The starting design was an 86-residue helical minibinder that lay against a bacterial carbonic anhydrase, chiefly along its second helix.

Target sequence: MQESERHDGFEDGHIAPAEMYAPPRRKLAVLTCMDARIDLDALFELKLGDAHVIRNAGGIATEDAIRSLAASQRLLETEEILVVQHTDCGVHRINPLEFAAQVGADTGETPDWDVPVTDSPATTLALTLEILRNSKAIPHRDRIRGSVLDLASGDLIDEDAVGS

Starting binder: SQELLEIGKEFLRRKAKKTFENIDEFKKTGKHSYLIKALIELRHLILAYLPFMNDEETYKIFKDDPILDESENAIKIAKKTIKELQ

All structures and binding outcomes here were predicted by computer, and none was measured.

On binder helix 2, Ile40, Arg43, Ile46 and Leu47 covered a hydrophobic patch formed by target Ile60, Leu127 and Ile131, while binder His32, Ile36 and Leu39 gathered around target Asn134. From helix 1, Ile7 and Phe11 leaned on the target helix carrying Leu97, Ala100 and Ala101. Each mutant was compared with the template, meaning the best design up to that point.

## Mutant 1: N54M

N54M left predicted affinity about level. Binder Asn54, on helix 2, had only grazed target Asp119, and methionine found no lasting partner. A hydrogen bond from binder His44 to target Asp114 disappeared without evident cost. The template stayed unchanged.

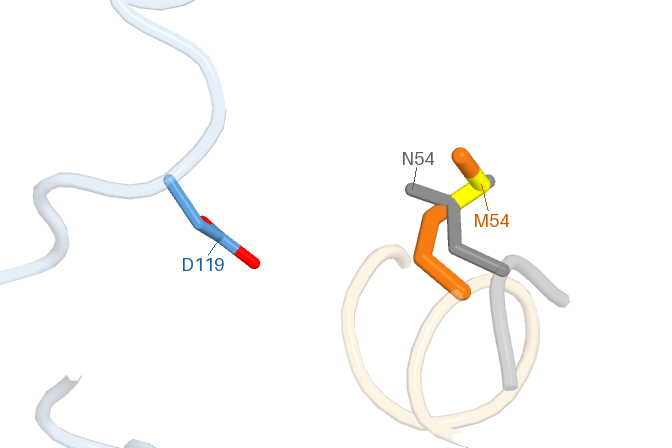
N54M near target Asp119, with the old side chain in gray, the new one in orange and target residues in blue. Here and below, any dashes link polar atoms that lie close in one sampled model; the description keeps to bonds found in a majority of the models.

## Mutant 2: L47E

L47E was predicted to be detrimental to binding. Leucine on helix 2 had rested on target Leu127, whereas glutamate met target Thr118 and hydrogen-bonded to Thr124. Binder Arg43 lost its bond to the backbone of target Ala61. The new polar contacts, including a salt bridge from binder Arg14 to target Asp112, apparently could not repay placing a charge beside the hydrophobic patch.

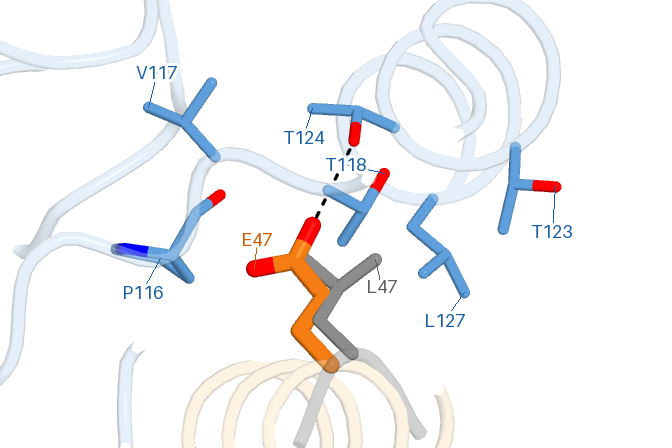
L47E beside target Thr118, Thr124 and Leu127.

## Mutant 3: I40V

In the modelling, I40V appeared to compromise binding. Binder Ile40 had pressed against target Ile131, and valine, one carbon smaller, may have left that spot underfilled. The mutant could not be placed reliably, so its contacts were unknown.

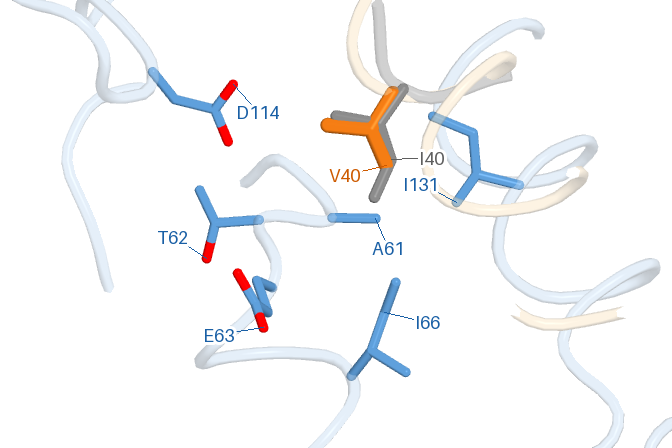
I40V among target Glu63, Ile66 and Ile131.

## Mutant 4: I46R

Under I46R, the predicted interface became far weaker. Binder Ile46 had sat against target Leu127, and no dependable arrangement emerged with arginine. A long, charged side chain was probably a poor match for that nonpolar surface.

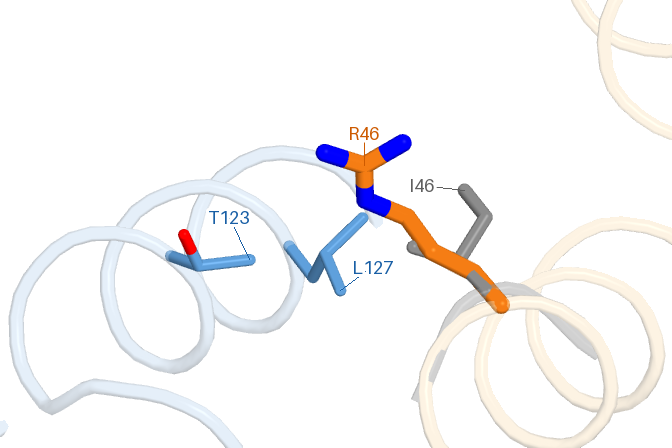
I46R next to target Thr123 and Leu127.

## Mutant 5: L39M

L39M brought a gain in predicted affinity. Leucine on helix 2 had reached only target Asn134, but methionine also lay against Glu130 and Ile131. Its longer, unbranched chain plausibly followed the target helix more closely. Binder Arg14 also gained a hydrogen bond to the backbone of target Pro111. This mutant became the template.

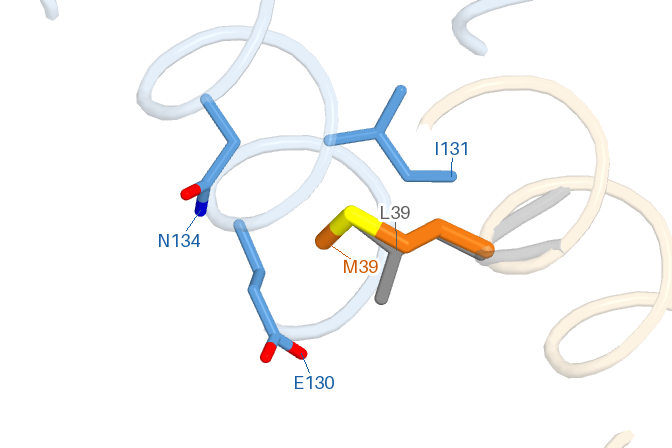
L39M against target Glu130, Ile131 and Asn134.

## Mutant 6: G8M+I36L

G8M+I36L was expected to be highly detrimental to binding relative to the new template. Gly8 on binder helix 1 had brushed target Leu97, and Ile36 on helix 2 had rested on target Asn134 and Ser135. Added bulk at the first site or altered branching at the second might have spoiled the fit, but no trustworthy structure emerged and neither substitution was tested alone.

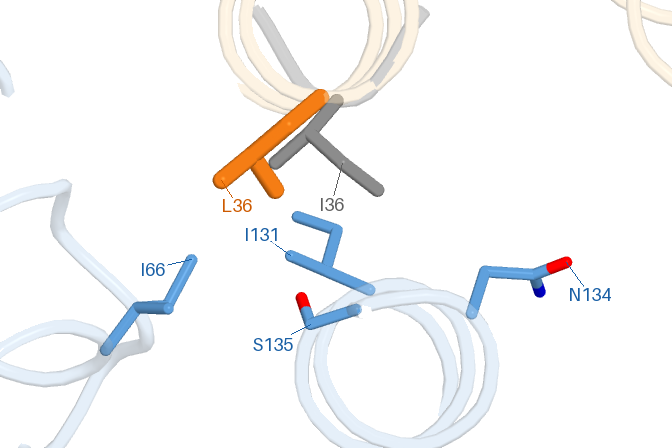
I36L laid onto the template's pose, near target Asn134 and Ser135.

## Mutant 7: L4A+I36G

By computation, L4A+I36G appeared to compromise binding severely. Leu4 on binder helix 1 had lightly touched target Leu97 and Ala101. Glycine at binder position 36 removed the side chain facing target Asn134 and Ser135, and may also have loosened helix 2. The mutant's placement was uncertain, and the two effects could not be separated.

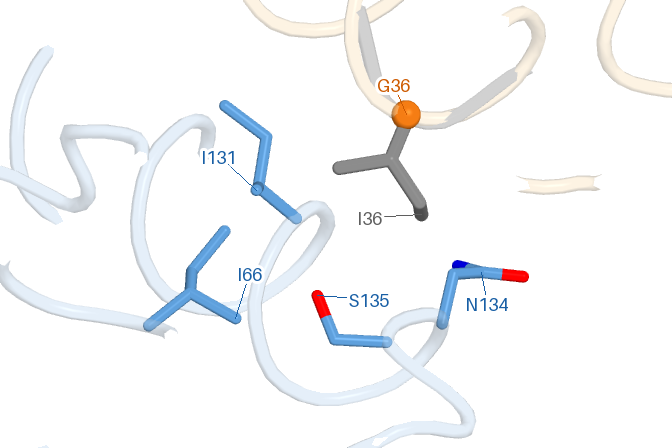
I36G overlaid on the template's pose, with target Ile66, Asn134 and Ser135.

## Mutant 8: I36D

With I36D, the modelled interface became neither stronger nor weaker. Aspartate left target Asn134, met Ile66 and hydrogen-bonded to Ser135. Binder His32 switched its hydrogen bond from the target's Asn134 backbone to Lys136, and binder Lys37 formed a salt bridge with target Glu63. These gains seemingly offset losses on helix 1, including binder Phe11's contact with target Ala100. The template kept isoleucine.

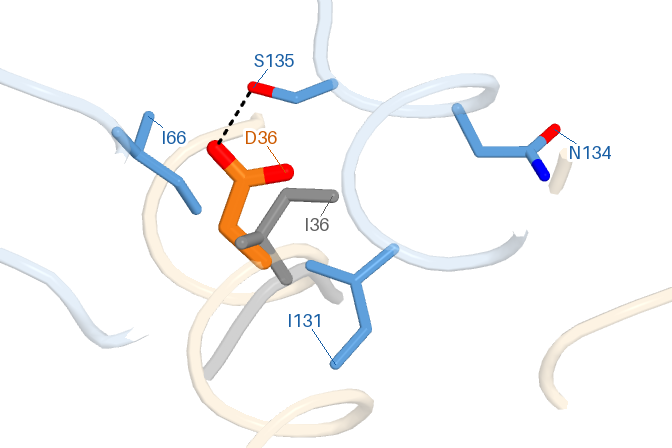
I36D beside target Ile66, Asn134 and Ser135.

## Mutant 9: F11K+H32E

F11K+H32E led to a loss of predicted affinity. On helix 1, Phe11 had covered target Leu97 and Ala100, whereas lysine paired with target Asp114. On helix 2, Glu32 stayed against target Lys136 but lacked histidine's hydrogen bond to the Asn134 backbone. Binder Lys15 also turned to target Asp114, while polar links to target Pro111 and Asp112 vanished. Either substitution could have been responsible, and neither was kept.

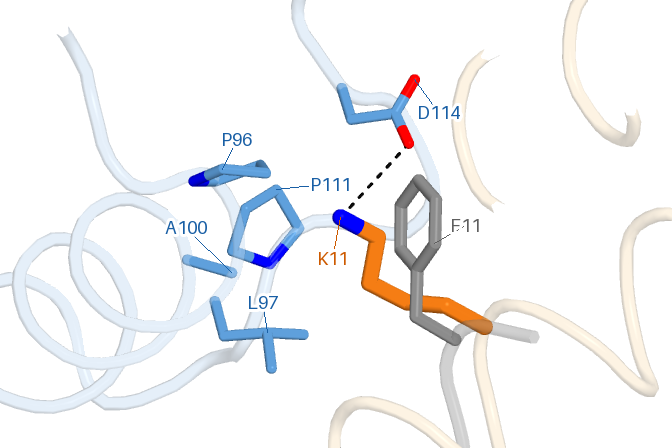
F11K near target Leu97, Ala100 and Asp114.

## Mutant 10: M39I+L47M

M39I+L47M was predicted to be strongly detrimental to binding. On the template's helix 2, Met39 had spanned target Glu130, Ile131 and Asn134, and Leu47 had touched target Val117, Thr124 and Leu127. Both replacements were hydrophobic, suggesting that shape mattered at one or both sites, although no reliable complex was available to show how.

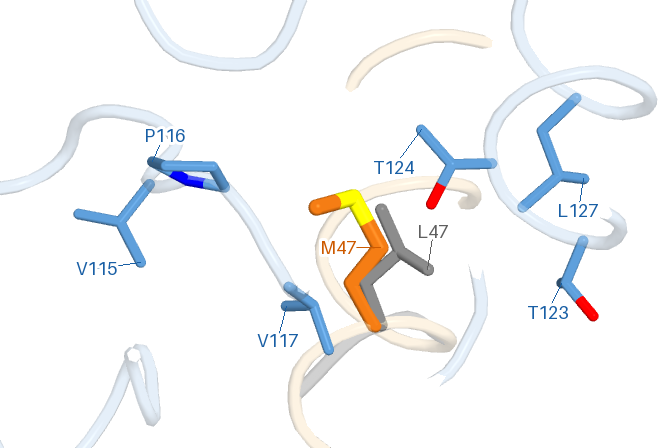
L47M superimposed on the template's pose, among target Val117, Thr124 and Leu127.

## Mutant 11: R43M

In the predictions, R43M appeared to boost binding. Arginine, midway along helix 2, had formed a salt bridge with target Asp114 and a hydrogen bond to the Ala61 backbone. Methionine gave up both but kept the packing on target Ile60, Leu127 and Ile131, perhaps covering that patch without the cost of partly burying a charge. Binder Phe11 meanwhile shifted from target Leu97 and Ala100 to Asp114. Met43 joined Met39 in the template.

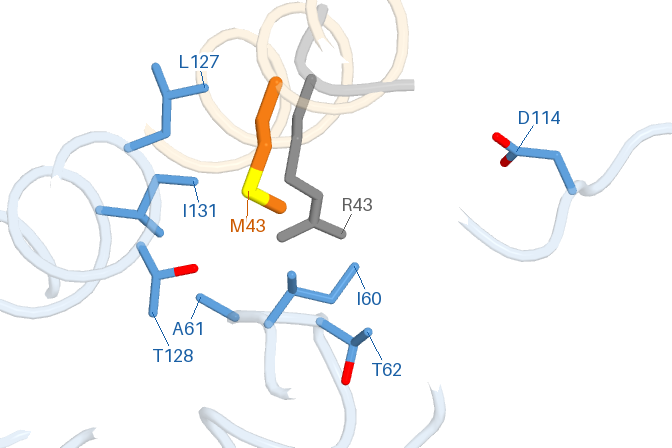
R43M surrounded by target Ile60, Asp114, Leu127 and Ile131.

## Mutant 12: P51S

Under P51S, the computed interface became stronger. In the template, binder Pro51 had only skimmed target Val117, and serine made similarly faint contact with target Pro96, so the contacts did not explain the gain. Proline lacks the backbone hydrogen needed for helical hydrogen bonding, and replacing it may have relaxed helix 2. Ser51 was carried forward.

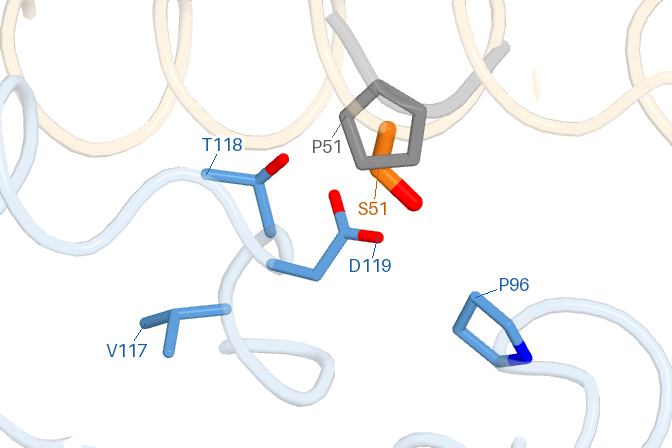
P51S near target Pro96 and Val117.

## Mutant 13: K15H+A48L

K15H+A48L yielded a gain in predicted affinity. Lys15 on helix 1 had scarcely reached target Asp112, whereas histidine lay against target Asp114 and hydrogen-bonded to it as binder His44 let go. On helix 2, Ala48 had lacked a steady partner, and leucine just reached target Pro96 and Asp114. Binder Phe11 regained target Ala100, and binder Arg14 bonded to the target's Asp112 backbone. The pair may have seated helix 1 better, though neither could be credited alone. Both entered the template.

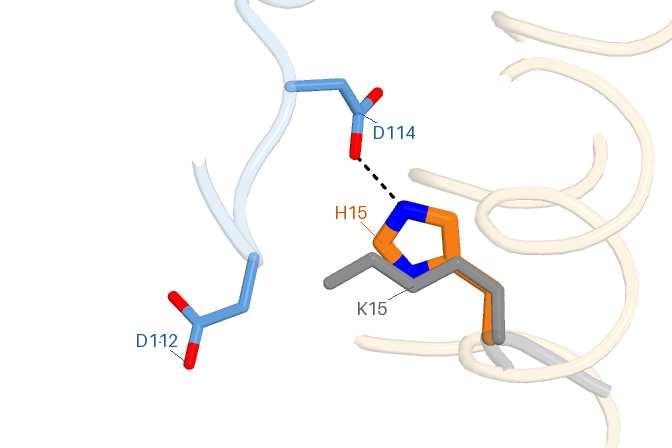
K15H beside target Asp112 and Asp114.

## Mutant 14: I36K

Relative to this template, I36K was expected to harm binding. Lysine exchanged isoleucine's contacts with target Asn134 and Ser135 for packing on Ile66 and a salt bridge with Glu63. Binder Lys37 lost touch with that glutamate, and binder His32 lost its bond to the target's Asn134 backbone. The new ion pair apparently displaced more than it supplied.

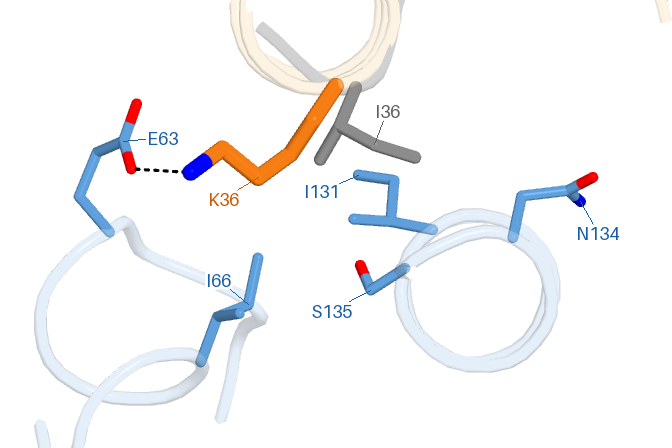
I36K among target Glu63, Ile66, Asn134 and Ser135.

## Mutant 15: I36A

As modelled, I36A appeared to compromise binding. Alanine made no lasting contact where isoleucine had met target Asn134 and Ser135. Binder His32 again lost its hydrogen bond, and binder Ser51 parted from target Val117. Among the single substitutions here, only aspartate had held level and only aspartate had retained target Ser135, suggesting that this contact mattered.

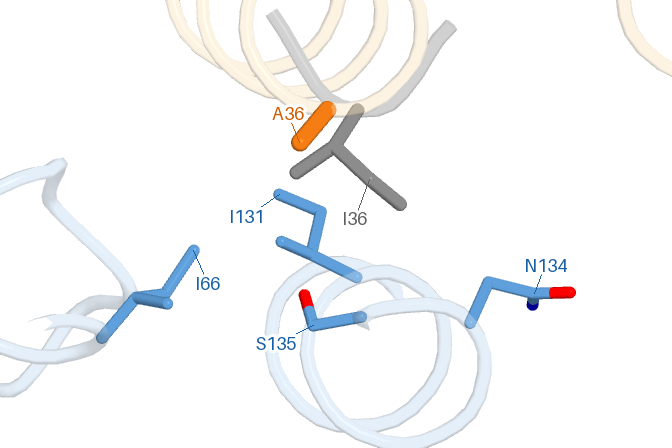
I36A opposite target Asn134 and Ser135.

## The best design and what the target favored

The best design was mutant 13, which carried K15H+L39M+R43M+A48L+P51S. It was predicted to bind far better than the start, with a confidently modelled interface.

Final binder: SQELLEIGKEFLRRHAKKTFENIDEFKKTGKHSYLIKAMIELMHLILLYLSFMNDEETYKIFKDDPILDESENAIKIAKKTIKELQ

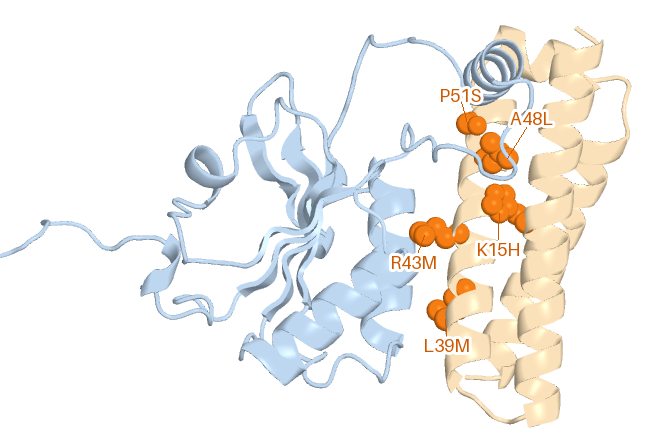
The final complex, with the target in pale blue, the binder in pale orange and side chains that differ from the start as orange spheres.

The predictions favored a hydrophobic face on binder helix 2, laid over and beside target Ile60, Leu127 and Ile131. That meant flexible methionines at 39 and 43, isoleucines at 40 and 46, and leucine at 47. Binder position 36 did best with a side chain that engaged target Ser135, either isoleucine or aspartate, and serine was preferred to proline at 51. Binder Phe11 and His15 met the target loop around Asp114, with Leu48 nearby, while binder His32 held the target's Asn134 backbone. Those four were tested only in paired substitutions.

The predictions argued against charge at binder positions 46 and 47, a smaller side chain at 40, and alanine or lysine at 36. They also discouraged trading packing for salt bridges, since no mutant that gained one outranked its template.